A binder at this site on DNA-directed RNA polymerase subunit H, from the TACK group of archaea, faces a mixed chemical problem. Aromatic and aliphatic side chains that favor burial lie among charged groups and exposed backbone, which need polar partners once water is displaced. All structures and effects described here were computed, and none comes from a binding measurement.

Target sequence: MNVEESLMVPKHEIVSEEEKAELIRRYGPLDLFPKILASDPMVERLGAKPGDLIRIYRDEGIYYRYVVGERRYQG

The starting design, a 94-residue minibinder: QSKKKLKKASPKDIKKLIKILKKKFKKVLKKQKKKAKNAPPDEIYDFEKAERYLNKRTKEIEAKGDGDLEALSKAFNAAMLGITGQPVLYDLSQ

The predicted pose of the binder on its target:
Amino acid sequence: MNVEESLMVPKHEIVSEEEKAELIRRYGPLDLFPKILASDPMVERLGAKPGDLIRIYRDEGIYYRYVVGERRYQG
Amino acid sequence: QSKKKLKKASPKDIKKLIKILKKKFKKVLKKQKKKAKNAPPDEIYDFEKAERYLNKRTKEIEAKGDGDLEALSKAFNAAMLGITGQPVLYDLSQ
Repeated sequence: MNVEESLMVPKHEIVSEEEKAELIRRYGPLDLFPKILASDPMVERLGAKPGDLIRIYRDEGIYYRYVVGERRYQG
Repeated sequence: QSKKKLKKASPKDIKKLIKILKKKFKKVLKKQKKKAKNAPPDEIYDFEKAERYLNKRTKEIEAKGDGDLEALSKAFNAAMLGITGQPVLYDLSQ
């Protein structure tokens, strides 16, 4: 198993429940957070489910995304 | 009354700060919308919800009239997160 090759994948990680609660307290309800679909290839690769919060490491800083299901009932 | 526990602003100062923050928010919003239009985003933004949230919260804060800078900072930071996805720590008490 090659641990170093897996490092190319971890630009995304699931936020712990403790940190998620703190972010909600600081920034308000998750519904305001930008979304990412559960069907997104990166979400599937990470094993994240609807309701999870994902932290993304980019060159310009850290981003947050809220995982949601399909948009069948969007208005 | 209890404004010594928290930094408070006069109703006039709160109105001025709201105008400044809304202008800043709109500049960032325009940039983010242009970015999304020019390339497929890797994530989904609800720009309308974020703007409605900021407008609603600033209206409520102004109407309450107690000069709550902490509430205004939180509302602005939440709206900015909604359109950028990045944690923003704009502190009006500075």

In the starting model, the binder's loop at positions 42–45 lay along target Lys35 and Leu37, with its acidic side chains reaching Arg58 and Arg65. Binder helix 2 met target Asp31 and Leu32, helix 3 covered target Tyr27 and Phe33, and the C-terminal loop ran past target Tyr63 and Tyr64. Each step was made on the running best.

## Step 1: position 89

Leu89→Met was predicted to be roughly equivalent to the running best. In the binder's C-terminal loop, leucine had only grazed target Tyr27, whereas the more flexible methionine lay against target Arg26. Exchanging one peripheral contact for another apparently counted for little, and leucine stayed.

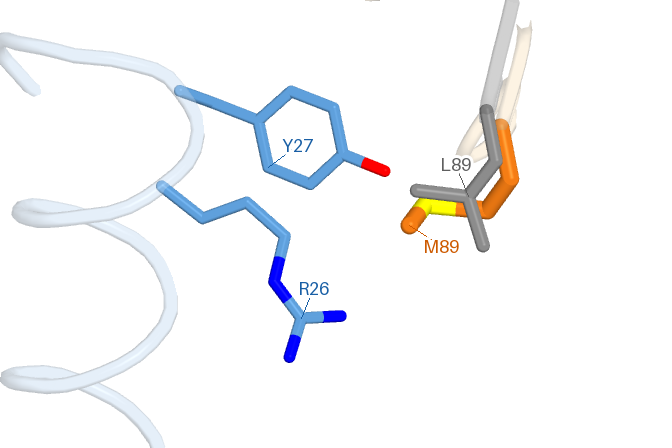
Leu89→Met beside target Arg26 and Tyr27, with the old side chain gray, the new one orange and target residues blue. In every panel, a dashed line is a polar contact in that particular model; only those that persist from model to model count as bonds in the text.

## Step 2: positions 81 and 82

Swapped into the running best, Leu81→Ile/Gly82→Leu severely impaired predicted binding. On helix 3, Leu81 had rested on target Tyr27 and Phe33, while Gly82 just brushed target Leu32 and Pro34. The variant could not be placed reliably and was dropped. Branching close to the backbone at 81 or added bulk at 82 might have prevented the helix from seating.

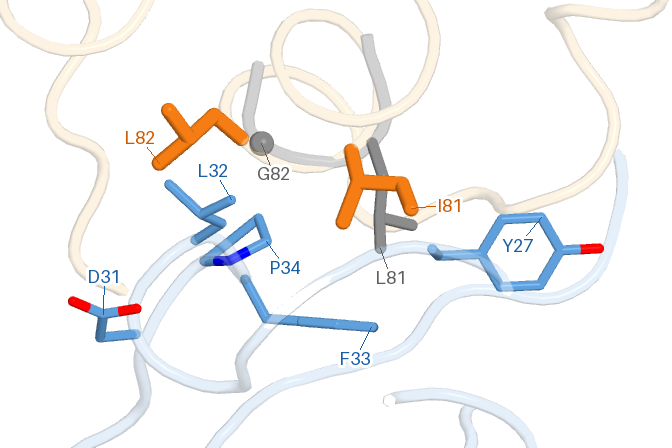
Leu81→Ile/Gly82→Leu with target Tyr27, Leu32, Phe33 and Pro34.

## Step 3: positions 85 and 87

The Gly85→Val/Pro87→Met variant was expected to bind far worse, and was discarded. Gly85 had hydrogen-bonded to target Tyr64, backbone to backbone, and Pro87 had nestled against target Tyr27 and Tyr64. No trustworthy pose emerged. Glycine permits backbone angles that valine disfavors, so the loop may have lost its shape, though losing the proline could also have contributed.

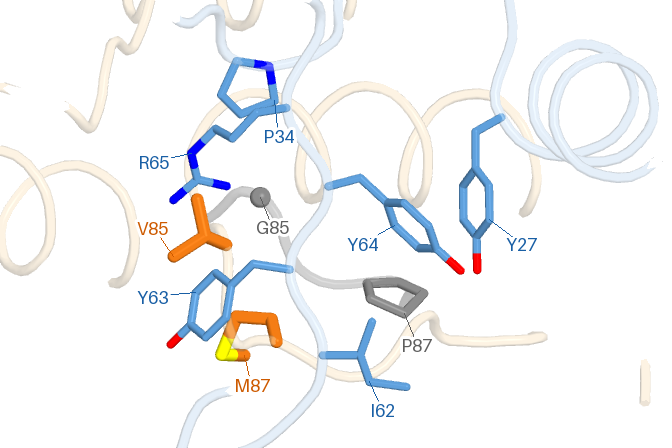
Gly85→Val/Pro87→Met laid onto the earlier design's pose, near target Tyr27, Tyr63 and Tyr64.

## Step 4: positions 43 and 53

Glu43→Asp/Tyr53→Trp brought essentially no predicted change from the running best and was not kept. The shorter loop acid retained its salt bridge to target Arg65. On helix 2, tryptophan covered target Leu32 as tyrosine had and also reached Pro29, while binder Lys49 came close to the like charge of target Lys35. Small gains and losses may have cancelled.

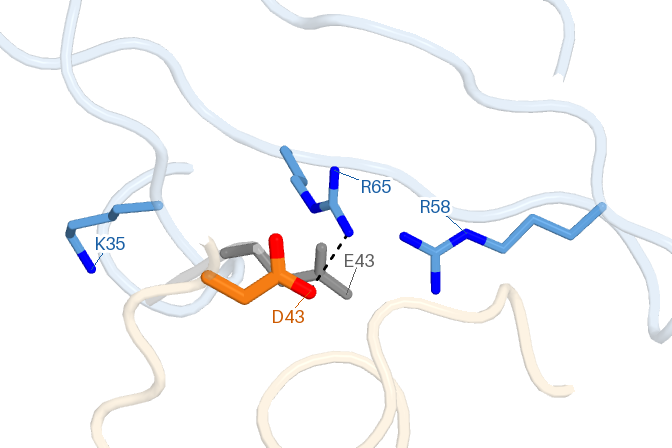
Glu43→Asp with target Lys35, Arg58 and Arg65.

## Step 5: position 82

When Gly82→Ala was introduced, the modelled complex was tighter, and this became the running best. Where glycine had made only glancing contacts, the new methyl group sat against target Leu32. It probably filled a small gap, and alanine also favors a helix more than glycine does. Elsewhere, binder Asp42 gained packing and a backbone hydrogen bond with target Leu37, despite approaching the negative charge of target Asp40.

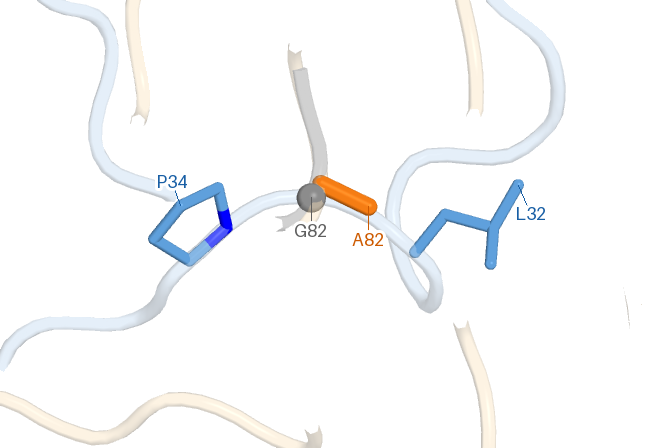
Gly82→Ala next to target Leu32 and Pro34.

## Step 6: positions 53 and 54

Tyr53→Ala/Leu54→Phe was expected to bind more tightly than the running best, and both swaps were carried forward. Alanine still touched target Leu32, so that contact needed no ring. Neither residue at neighboring position 54 engaged the target consistently, and binder Gln86 lost its hydrogen bond to target Tyr63. The contacts did not explain the gain. Helix 2 may have packed better within the binder, but neither swap could be credited alone.

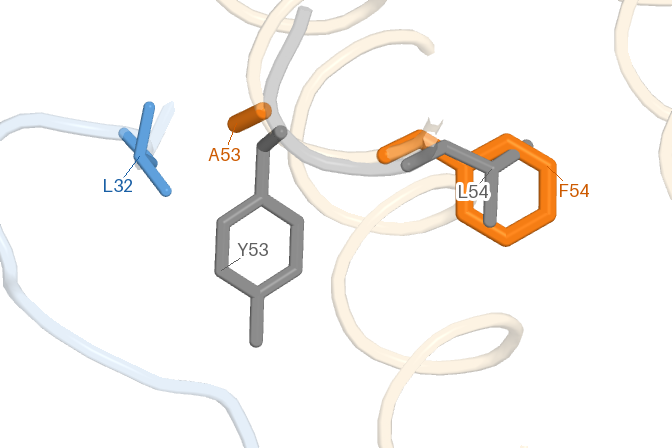
Tyr53→Ala/Leu54→Phe with target Leu32.

## Step 7: positions 44 and 87

Ile44→Gln/Pro87→Phe came out far weaker than the running best in the prediction, with no dependable pose, and was set aside. Ile44 had paired its backbone with target Lys35 and laid its side chain on Leu37, a surface less suited to a polar amide. Phenylalanine meanwhile replaced the compact proline against target Tyr27 and Tyr64. With both binder loops altered, either could have been responsible.

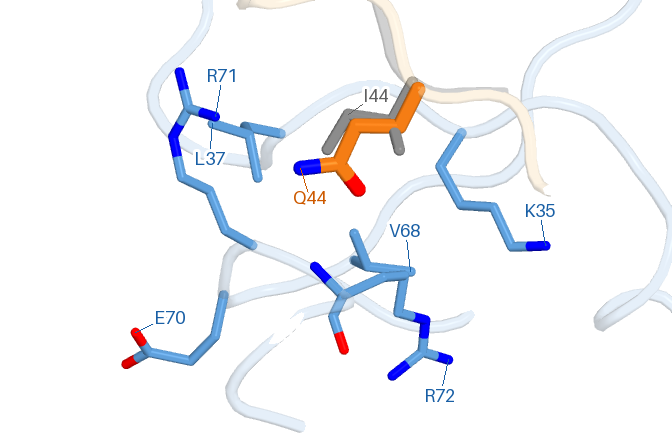
Ile44→Gln near target Lys35, Leu37 and Arg71.

## Step 8: position 86

Gln86→Phe sharply impaired computed binding, so glutamine stayed. This loop residue had leaned on target Tyr63, and the phenyl ring spread further, over Glu60, Gly61 and Ile62 as well. The broader contact evidently did not help. A plausible reason is that the ring covered a charged, polar turn without offering any hydrogen bonds.

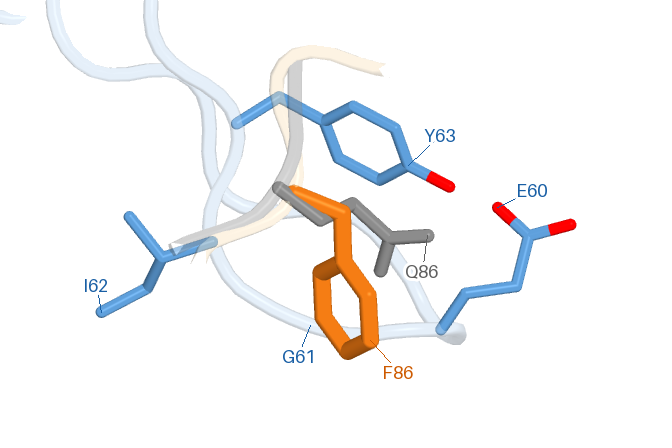
Gln86→Phe with target Glu60, Gly61, Ile62 and Tyr63.

## Step 9: positions 49 and 88

The Lys49→Gln/Val88→Met variant was predicted to bind about equally well and was not adopted. On helix 2, glutamine replaced the salt bridge to target Asp31 with a hydrogen bond and stayed against Leu32. Val88 had scarcely met target Tyr27, whereas Met88 bonded to it through the backbone, and binder Gln86 recovered its bond to target Tyr63. A neutral donor at 49 seemed adequate, at least in this combination.

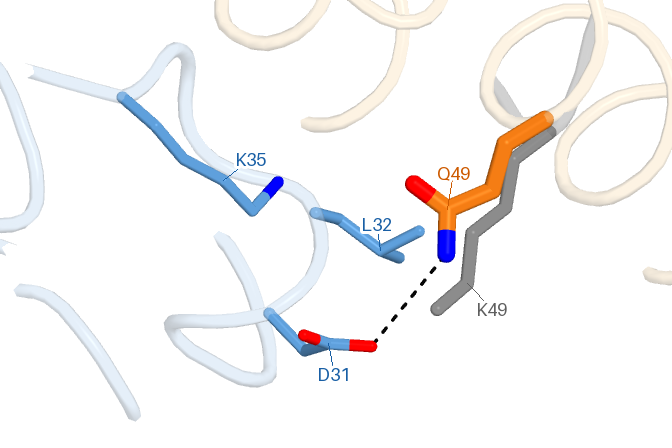
Lys49→Gln with target Asp31, Leu32 and Lys35.

## Step 10: positions 87 and 89

Pro87→Val/Leu89→Tyr left predicted binding about level with the running best, which stood. Valine kept target Tyr64, gave up Tyr27 and formed a backbone hydrogen bond with Ile62. Tyr89 lost leucine's contact with target Tyr27 and found no stable partner. Binder Gln86 gained bonds to target Tyr63 and the Glu60 backbone, but binder Glu43 let go of target Arg58, and binder Asn77 left Tyr27. These changes appeared to balance, and proline was evidently replaceable.

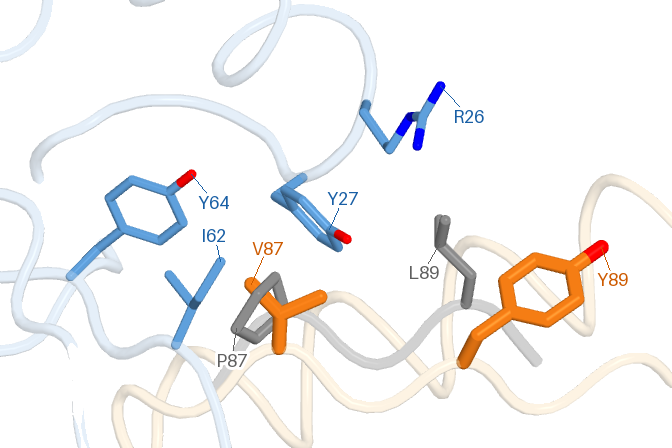
Pro87→Val/Leu89→Tyr with target Arg26, Tyr27, Ile62 and Tyr64.

## Step 11: position 53

With Ala53→Gly, the modelled complex was weaker, and alanine was retained. Removing the methyl group ended steady contact with target Leu32 and probably loosened helix 2. Tyrosine, tryptophan and alanine had all reached that leucine, suggesting that the position needed a side chain, though not a large one.

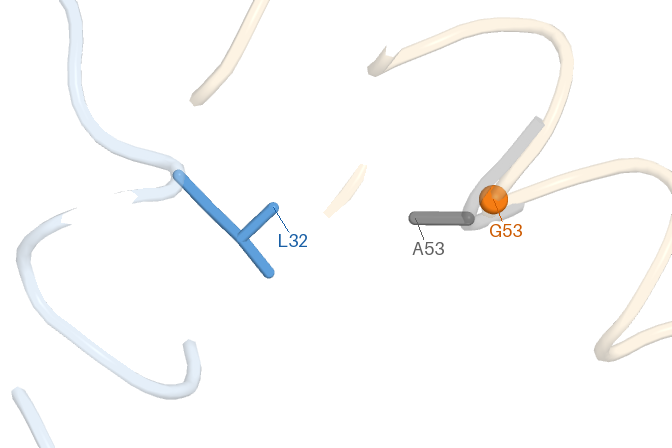
Ala53→Gly opposite target Leu32.

## Step 12: position 43

Glu43→Asp, this time alone, was expected to bind less tightly than the running best and was rejected. Glutamate now bridged both target Arg58 and Arg65, while aspartate, a methylene shorter, held only Arg65. Binder Asp42 also drew away from target Asp40. The loss of reach would fit the neutral result in step 4, where glutamate had no Arg58 bridge to lose, although that variant carried another swap.

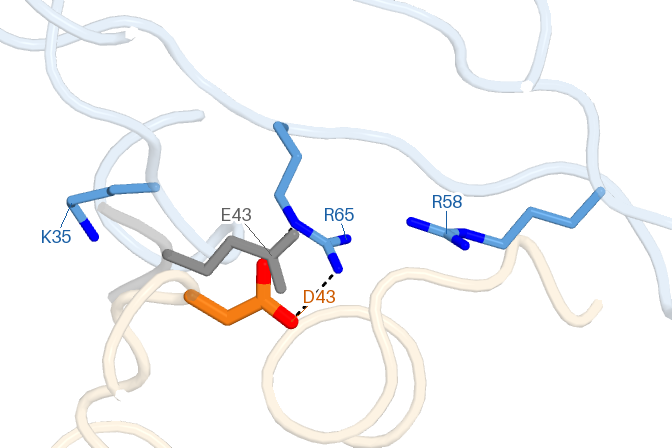
Glu43→Asp facing target Arg58 and Arg65.

## Step 13: positions 43 and 49

Against the running best, Glu43→Ser/Lys49→Glu was predicted to be much weaker, and it went no further. Serine hydrogen-bonded to target Arg65 but could form no salt bridges. Glu49 lost the pairing with target Asp31, which it would tend to repel, and nearly left Leu32. Binder Tyr45 also lost its bond to target Arg65. New bonds from binder Asp42 to target Arg58 and from binder Gln86 to target Tyr63 did not compensate. Either charge change could have driven the decline.

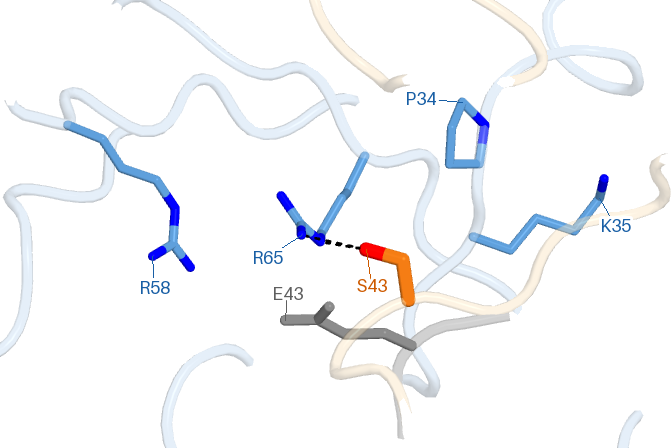
Glu43→Ser with target Lys35, Arg58 and Arg65.

## Step 14: position 78

Ala78→Met strengthened predicted binding and gave a new running best. From helix 3, alanine had touched only target Tyr27, while methionine extended across Gly28, Leu32 and Phe33 too. Its flexible, unbranched chain seemed well suited to following this hydrophobic surface. Binder Val88 also regained a backbone hydrogen bond to target Tyr27.

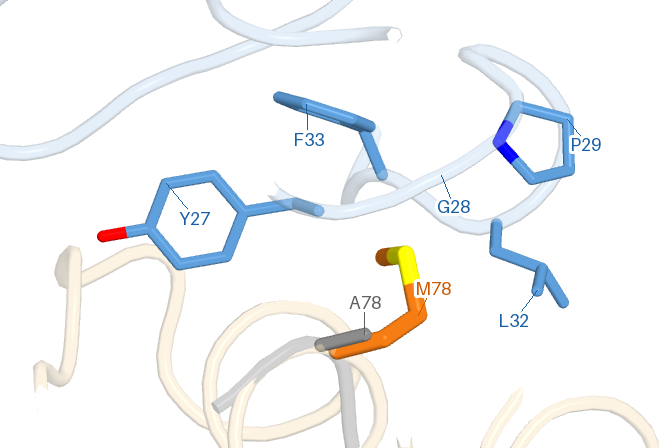
Ala78→Met with target Tyr27, Gly28, Leu32 and Phe33.

## Step 15: position 81

The Leu81→Tyr variant was predicted to bind far worse, and leucine remained. Tyrosine kept target Tyr27 and Phe33 and added Tyr64, but binder Met78, a helical turn away, came off target Leu32 and Phe33. New packing of binder Glu43 on target Arg65 and binder Ile44 on target Arg71 did not offset this. The ring may have crowded the methionine, or its hydroxyl may have been poorly accommodated.

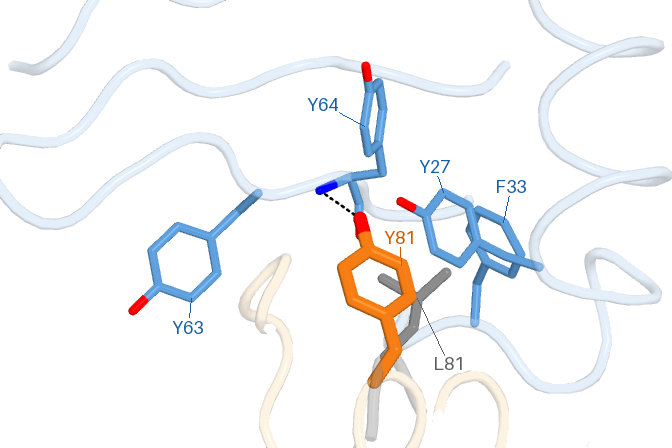
Leu81→Tyr among target Tyr27, Phe33 and Tyr64.

## Step 16: positions 78 and 81

Met78→Ile/Leu81→Phe made no real predicted difference, and the running best stayed. Isoleucine reached only target Tyr27 and Gly28, while phenylalanine contacted the same aromatics as tyrosine had. Binder Ala82 settled on target Leu32, binder Glu43 packed against target Arg65, and the binder's Pro87 backbone bonded to target Tyr27. A ring at 81 was therefore tolerable, perhaps because it lacked the hydroxyl or because its neighbor was shorter.

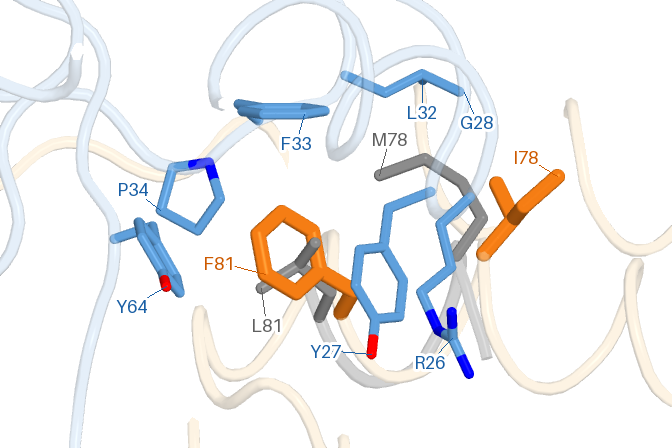
Met78→Ile/Leu81→Phe with target Tyr27, Gly28, Leu32, Phe33 and Tyr64.

## Step 17: position 77

When Asn77→Phe was introduced, the computed complex was weaker, so asparagine was kept. Both side chains lay against target Tyr27 from helix 3, but with the ring present, binder Val88 lost its backbone bond to Tyr27 and binder Leu89 left target Arg26. The added bulk probably displaced the binder's C-terminal loop.

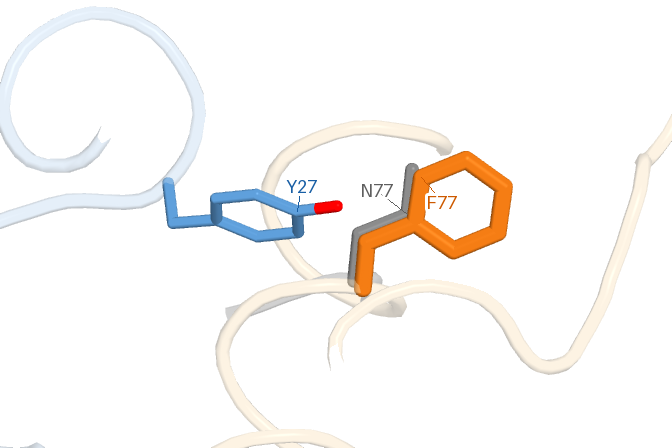
Asn77→Phe beside target Tyr27.

## The final design

The best design overall came from step 14 and carried Tyr53→Ala/Leu54→Phe/Ala78→Met/Gly82→Ala. It was predicted to bind far better than the start, with a confidently modelled interface.

Final sequence: QSKKKLKKASPKDIKKLIKILKKKFKKVLKKQKKKAKNAPPDEIYDFEKAERAFNKRTKEIEAKGDGDLEALSKAFNMAMLAITGQPVLYDLSQ

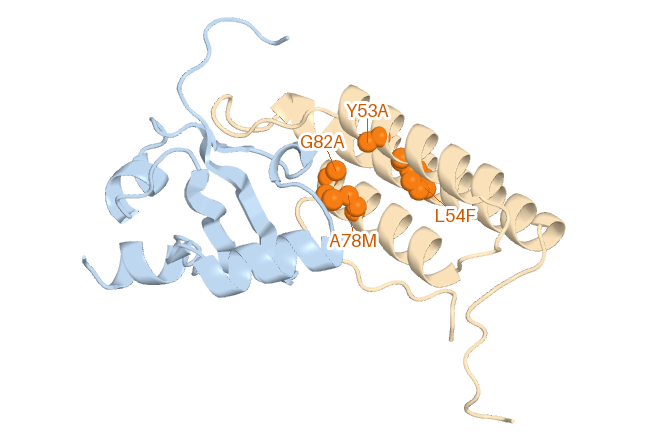
The whole final complex, with the target pale blue, the binder pale orange and side chains that differ from the start as orange spheres.

## What this target wants

The predictions favored close hydrophobic packing over target Tyr27, Leu32 and Phe33. On the binder, that meant a long, flexible methionine at 78, leucine at 81 and a small alanine at 82, with isoleucine at 78 and phenylalanine at 81 a comparable pair. Position 53 needed at least a methyl group facing target Leu32, and alanine there did best in company with Phe54.

Around this core, the models favored glutamate at binder 43, long enough to span target Arg58 and Arg65, and lysine or possibly a neutral donor at 49 for target Asp31. Binder Asp42, Ile44 and Gly85 supplied backbone pairing with target Leu37, Lys35 and Tyr64, respectively. Proline or valine served at binder 87, while 89 appeared permissive.

The predictions disfavored phenylalanine at binder 77 or 86, tyrosine at 81 beside Met78, glycine at 53 and a shortened acid at 43. An acid at 49, isoleucine at 81, leucine at 82, replacements for Ile44 or Gly85 and large residues at 87 were also suspect, though each was tested only alongside another swap. Added bulk helped the modelled complex where it extended hydrophobic packing without disturbing its neighbors.